Designing a minibinder for a Corynebacterium DUF3263 protein

How does a binder cover a small nonpolar patch surrounded by charge? This site on a DUF3263 domain-containing protein from Corynebacterium sets a proline, a leucine and an alanine among arginines and glutamates, so surfaces that avoid water lie beside groups that attract it.

The target sequence: MSQLSEHDKAILELEKKRFVQSGRKEEAIRSLGTTPVRYYQRLNELIDLPLAAEREPLLIARLRRLRERRS

The starting 80-residue binder: PTIPELLEIIAGEVKAVLPLGRALGPKYRKRVERFLRVVAENLAKAAQIEDQEEKKLHVEDIVDYPELVKRQLERALAAQ

Predicted complex (target, then binder):
Amino acid sequence: MSQLSEHDKAILELEKKRFVQSGRKEEAIRSLGTTPVRYYQRLNELIDLPLAAEREPLLIARLRRLRERRS
Amino acid sequence: PTIPELLEIIAGEVKAVLPLGRALGPKYRKRVERFLRVVAENLAKAAQIEDQEEKKLHVEDIVDYPELVKRQLERALAAQ
Repeated sequence: MSQLSEHDKAILELEKKRFVQSGRKEEAIRSLGTTPVRYYQRLNELIDLPLAAEREPLLIARLRRLRERRS
Repeated sequence: PTIPELLEIIAGEVKAVLPLGRALGPKYRKRVERFLRVVAENLAKAAQIEDQEEKKLHVEDIVDYPELVKRQLERALAAQ
């Protein structure tokens, strides 16, 4: 049995926000008690987790499209 | 694109998913039903938004989901 941690849920909630300034997103990431490197490493894992897609189908669809457009 | 244009894209993608679900058979029925429910619920949310810029952002958030599901079902069908 697997569940998303509270940290995982906070990552997904932060990703739903739109940040005009990139420094504002980095501050929000650090306020979660993590670093940008660790944050994006976990986010990339979450994009492929079925539980994350079940919880946030629209967000995951957008993130997969953006990742896919990198060749 | 405008909100009506985005809604037409979403509608077209939904129409493309349905025959893929039929071709894949009953084991994909729940996947297709969930897909339809997610799209319908979020379109209903967008319809309740009065601010047109906020509404457009919400509709834009929907548009990638039908495309993803369509491609997943296309891959599943090709693998049979």

The structures and binding changes described here are all computed, not measured in a lab.

Initially, binder helix 2 places R34 against target E54, V38 against target P57 and N42 against target L58. On binder helix 3, Y65 covers target P57, L58 and A61, flanked by D64 and L68. Binder D61 forms salt bridges with target R18 and R62, and binder R71 with target E68. Each step mutates the best design so far.

Q: Do Y65F and P66A make the binder stick better?

A: Yes, predicted binding improves greatly, and both carry forward. On helix 3, F65 lacks tyrosine's hydroxyl and keeps target P57 and L58 but loses A61, while binder D61 gains packing against target L58 and R62. Position 66 makes no steady contact, though replacing proline may regularize the helix. Neither mutation can be credited alone.

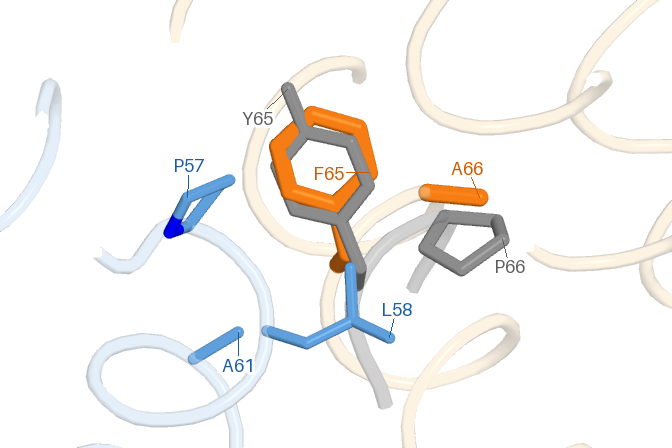
Y65F and P66A near target P57, L58 and A61, with old side chains gray, new ones orange and target residues blue. In every panel, a dashed line is a polar contact in that particular model; the description keeps to bonds found in a majority of the models.

Q: Do V38L, L57K, I62L and F65H leave the target bound more firmly?

A: No, much less firmly in the prediction, with no reliable placement of the binder. The mutations alter nonpolar contacts with target P57, L58 and R18 all at once, so the cause is unresolved.

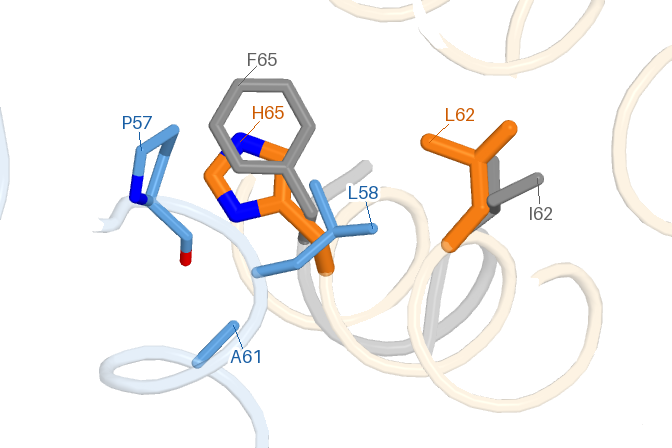
F65H and I62L near target P57, L58 and A61.

Q: Does L57Y improve affinity?

A: No, predicted affinity is about steady, so L57 stays. Tyrosine lies against target R18 from helix 3 as leucine does, while binder D61 loses its packing against target R62. The ring offers no evident advantage.

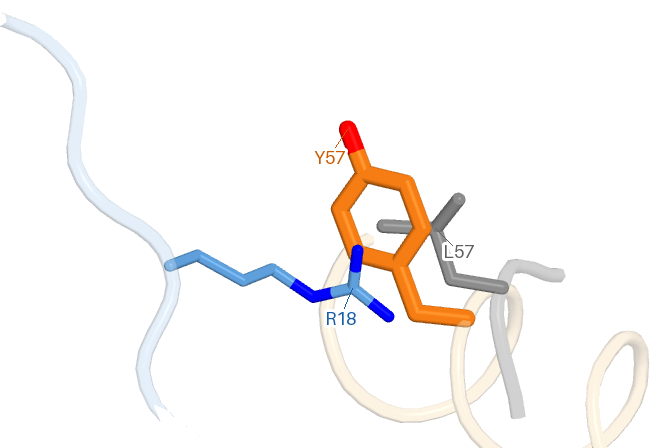
L57Y beside target R18.

Q: What is the call on E67R: keep, cut or indifferent?

A: Keep; computed binding improves. This helix 3 position gives up its salt bridge to target R65, and the arginine finds no steady partner. However, binder D64 gains contact with target R62, so removing the bridge may let neighboring side chains settle better.

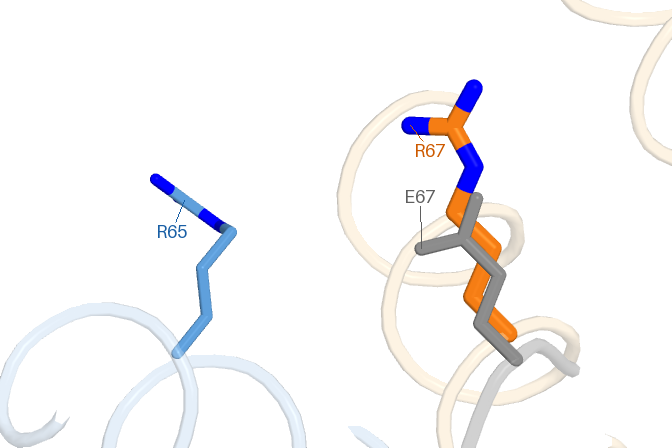
E67R near target R65.

Q: If R22E and R67E were the only differences, would binding remain the same?

A: No, it is predicted to decrease, so both are dropped. The bridge to target R65 returns and binder D64 loses target R62, reversing the previous step. That points to position 67, although R22E, on helix 1 and without steady target contact, may contribute.

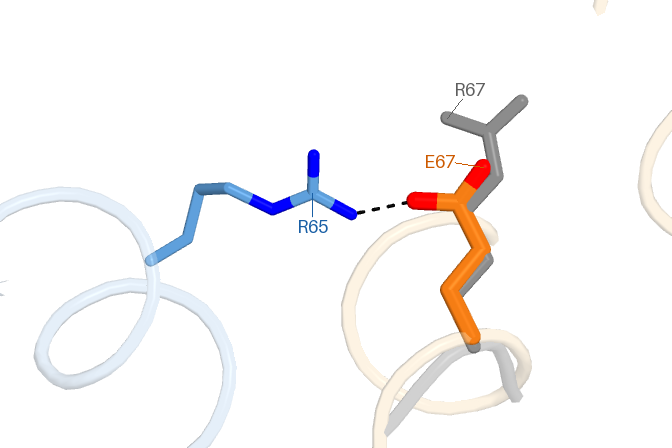
R67E near target R65.

Q: Do V38M, I62L, D64F and L68I make the binder stick better?

A: No, modelled binding is far worse, and no dependable complex emerges. D64F removes the charge that pairs with target R65, while V38M and L68I reshape side chains meeting target P57 and A61. Crowding is plausible, but no single mutation is isolated.

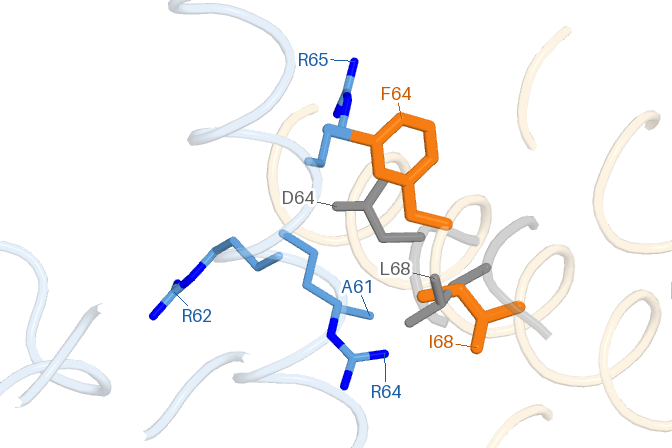
D64F and L68I near target A61, R62, R64 and R65.

Q: Is the target held more firmly with N42L and L68V?

A: No, the predicted hold is much weaker, and the binder's position becomes uncertain. Leucine replaces a polar amide beside target L58, and valine may be too short to reach target A61 and R64 as L68 does. Either could be responsible.

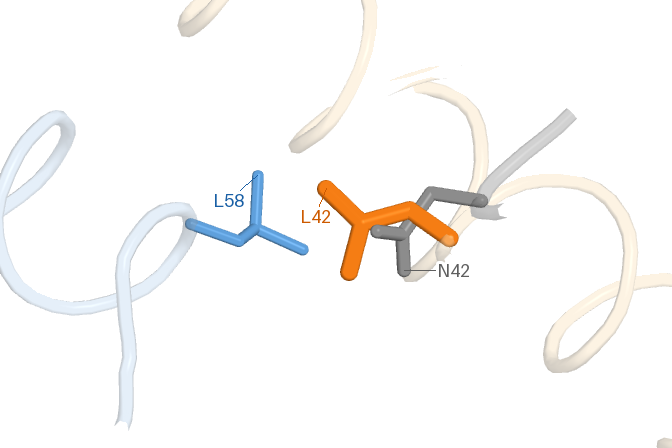
N42L beside target L58.

Q: Does affinity improve with R34N, L57N, H58Q and D64Y?

A: No, computed affinity drops sharply, leaving no trustworthy bound structure. The set removes the arginine that hydrogen-bonds to the backbone of target A53 and E54, the leucine against target R18 and the aspartate paired with target R65. Several losses may add up.

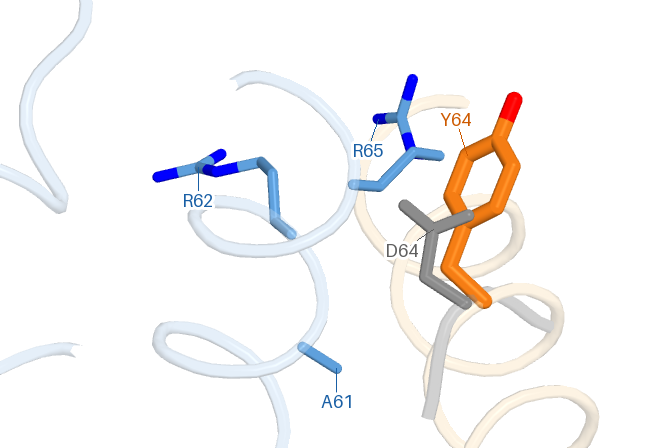
D64Y near target A61, R62 and R65.

Q: Keep, cut or indifferent: F65H alone?

A: Cut; predicted binding worsens. Histidine retains target L58 but loses P57, and binder R71 loses its salt bridge to target E68. The smaller, more polar ring probably covers this nonpolar patch less well.

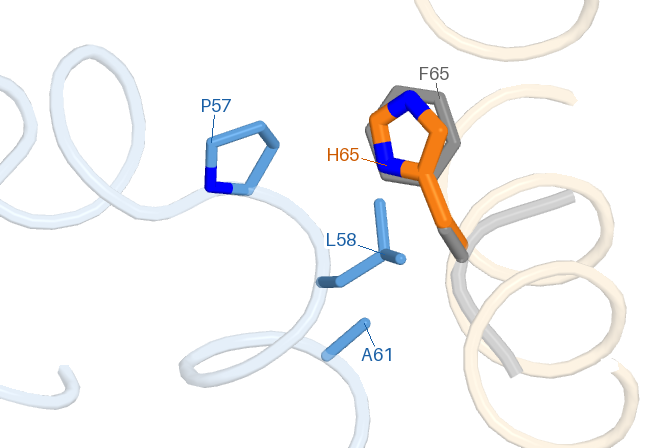
F65H near target P57, L58 and A61.

Q: With only D61S and L68M changed, would binding stay the same?

A: No, it is expected to decrease. On helix 3, S61 still touches target L58 but cannot form the salt bridge to target R62. M68 keeps leucine's contacts with target A61 and R64. The lost charge pair is the likelier cause, though the mutations are not separated.

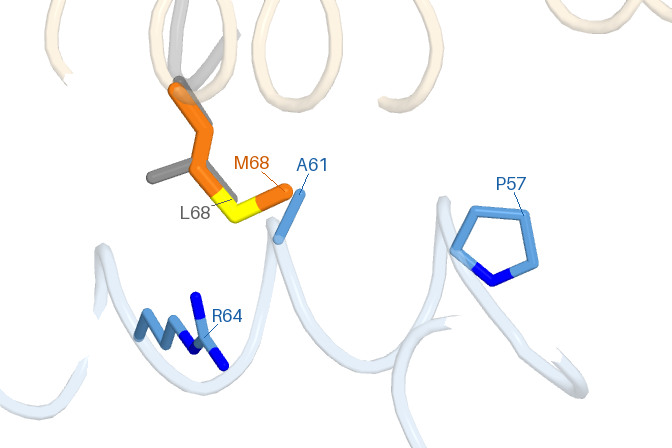
L68M near target P57, A61 and R64.

Q: Does the binder stick better with E13L, R34F, D64V and V69T?

A: Yes, modelled binding improves, and all four carry forward. On helix 2, F34 trades hydrogen bonds to the target backbone for packing against target E54 and P57. On helix 3, V64 keeps target A61 and R65 but gives up the salt bridge and the contact with target R62. Binder F65 gains target A61, binder L68 loses target R64, and positions 13 and 69 make no steady contact. Broader nonpolar coverage may explain the gain, which belongs to the group.

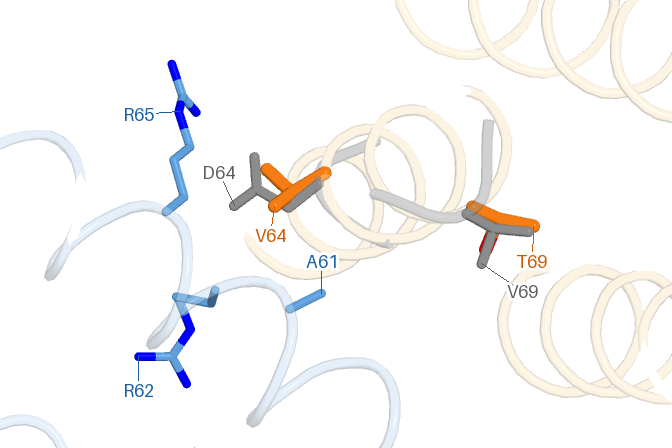
D64V and V69T near target A61, R62 and R65.

Q: Do F34D, L57Q, H58D and D61K give a firmer hold?

A: No, the computed hold is far looser, with no clear docking arrangement. Aspartate replaces the ring against target P57, and lysine puts positive charge where D61 pairs with target R62. Lost packing and repulsion are both plausible.

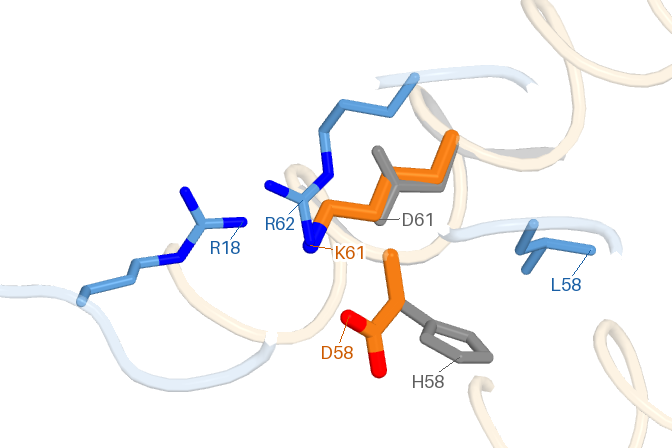
D61K and H58D, overlaid on the earlier design's pose, near target R18, L58 and R62.

Q: Do V64M and L68I raise affinity?

A: No, predicted affinity falls steeply. M64 keeps target R65 but exchanges target A61 for R62, while I68 still meets A61. These modest contact changes do not explain so large a loss.

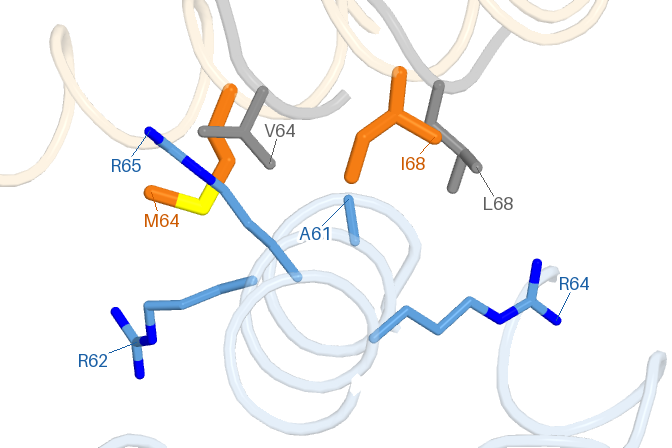
V64M and L68I near target A61, R62, R64 and R65.

Q: How should F65L be called: keep, cut or indifferent?

A: Cut; modelled binding worsens greatly, and the binder cannot be placed reliably. Leucine is nonpolar too, which suggests that spanning target P57, L58 and A61 takes the breadth of an aromatic ring.

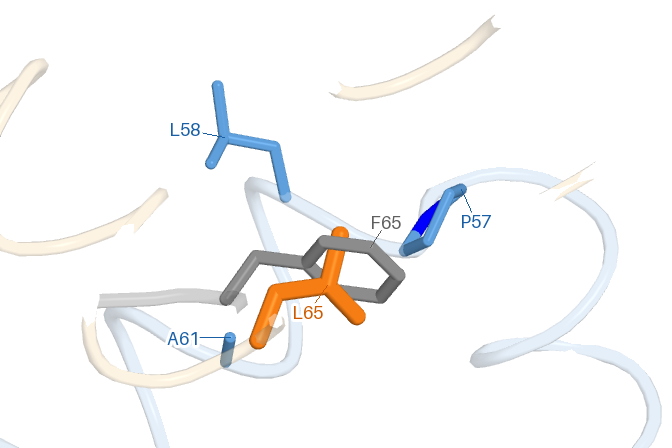
F65L near target P57, L58 and A61.

Q: If I62M were the only difference, would binding remain the same?

A: Yes, it is predicted to remain about the same, so I62 stays. Both side chains only graze target L58 from helix 3, which may explain the tolerance.

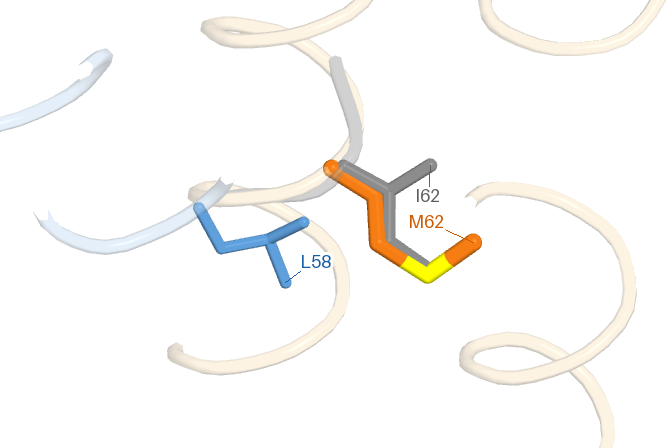
I62M beside target L58.

Q: Does F65Q make the binder stick better?

A: No, computed binding is much worse, with no convincing bound arrangement. A flexible polar amide is probably a poor substitute for the ring covering target P57, L58 and A61.

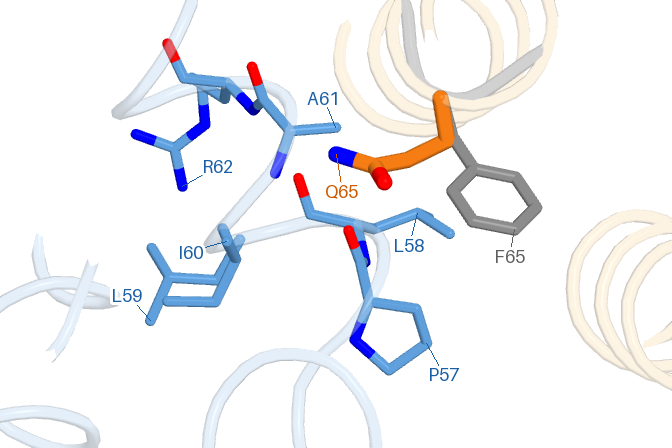
F65Q, overlaid on the earlier design's pose, near target P57, L58, A61 and R62.

Q: Is the target bound more firmly with V64Q and F65Q together?

A: No, far less firmly in the prediction, and the complex is again uncertain. Both nonpolar side chains beside target A61 become polar. F65Q alone already causes a large loss, so the effect of V64Q cannot be read.

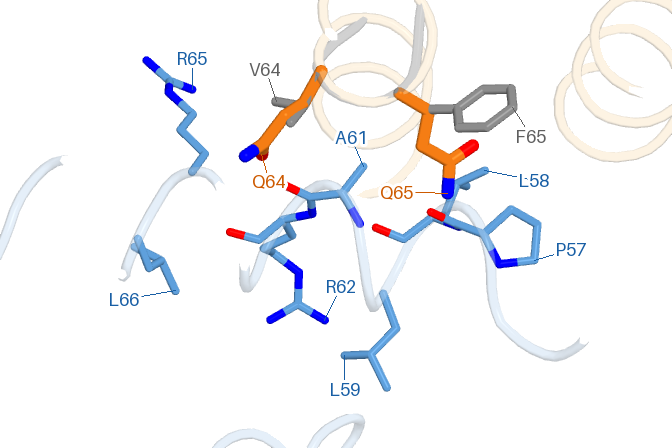
F65Q and V64Q, overlaid on the earlier design's pose, near target P57, L58, A61 and R65.

Q: Does D61W improve affinity?

A: No, expected affinity drops greatly, and the binder has no well-defined position. Tryptophan cannot replace the salt bridge to target R62, and its bulk may crowd target L58.

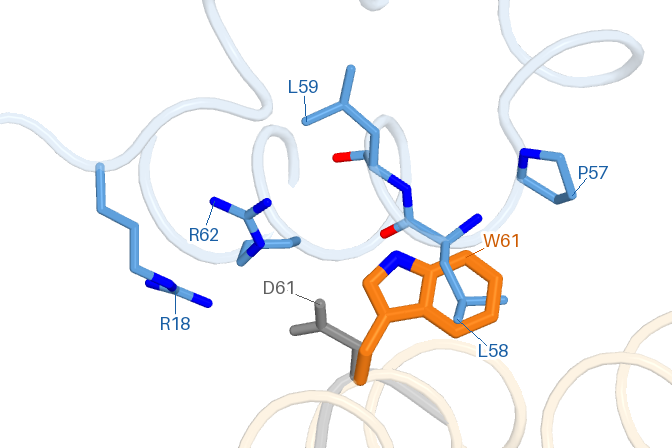
D61W, overlaid on the earlier design's pose, near target R18, L58 and R62.

Q: Keep, cut or indifferent: T2S with F65Y?

A: Indifferent; predicted binding is roughly flat, and neither is adopted. Position 2, in a loop, makes no steady contact, and Y65 covers target P57, L58 and A61 as F65 does. The hydroxyl seems tolerated, hinting that P66A matters in the first step, although the surrounding sequence now differs.

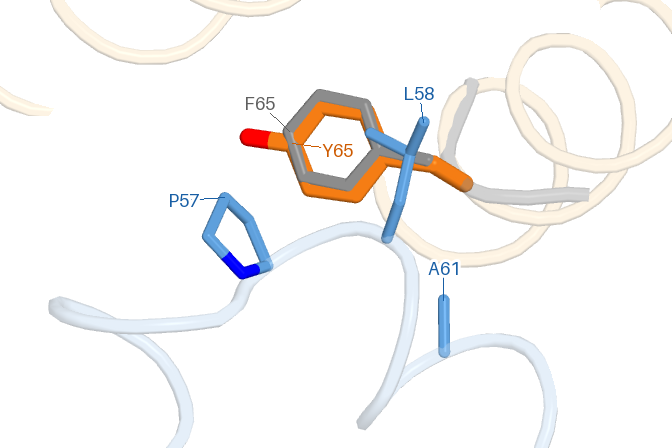
F65Y near target P57, L58 and A61.

The best design overall carries E13L, R34F, D64V, Y65F, P66A, E67R and V69T. It is predicted to bind far better than the start, with a confidently modelled interface.

Its sequence: PTIPELLEIIAGLVKAVLPLGRALGPKYRKRVEFFLRVVAENLAKAAQIEDQEEKKLHVEDIVVFARLTKRQLERALAAQ

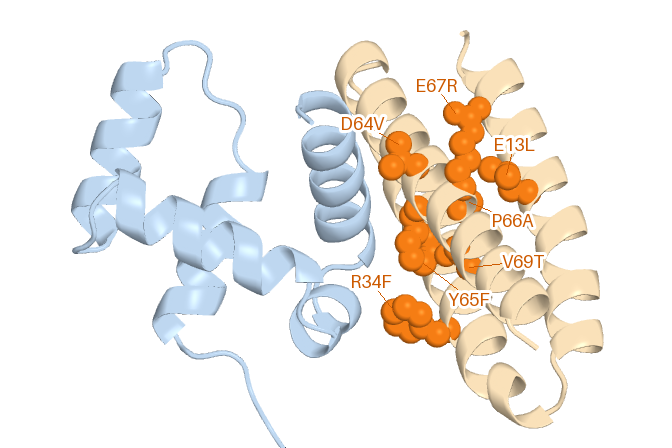
The final complex, with the target pale blue, the binder pale orange and side chains that differ from the start as orange spheres.

For this target, the predictions favor phenylalanine or tyrosine at binder position 65, over target P57, L58 and A61, and aspartate at binder position 61, paired with target R62. Around these, the favored binder sets nonpolar F34 and V38 against target P57, V64 and L68 against target A61, and leucine or tyrosine at 57 against target R18. Binder N42 meets target L58, and binder R71 pairs with target E68. Support for binder positions 34, 38, 42, 64 and 68 comes only from grouped mutations, and 71 is untested.

The predictions disfavor leucine, glutamine or histidine at binder position 65, tryptophan at 61 and probably any loss of negative charge there, and possibly proline within helix 3. They also prefer arginine to glutamate at binder position 67, despite the glutamate's salt bridge. What they favor overall is close nonpolar coverage of the patch, with charge pairs at selected places on its rim.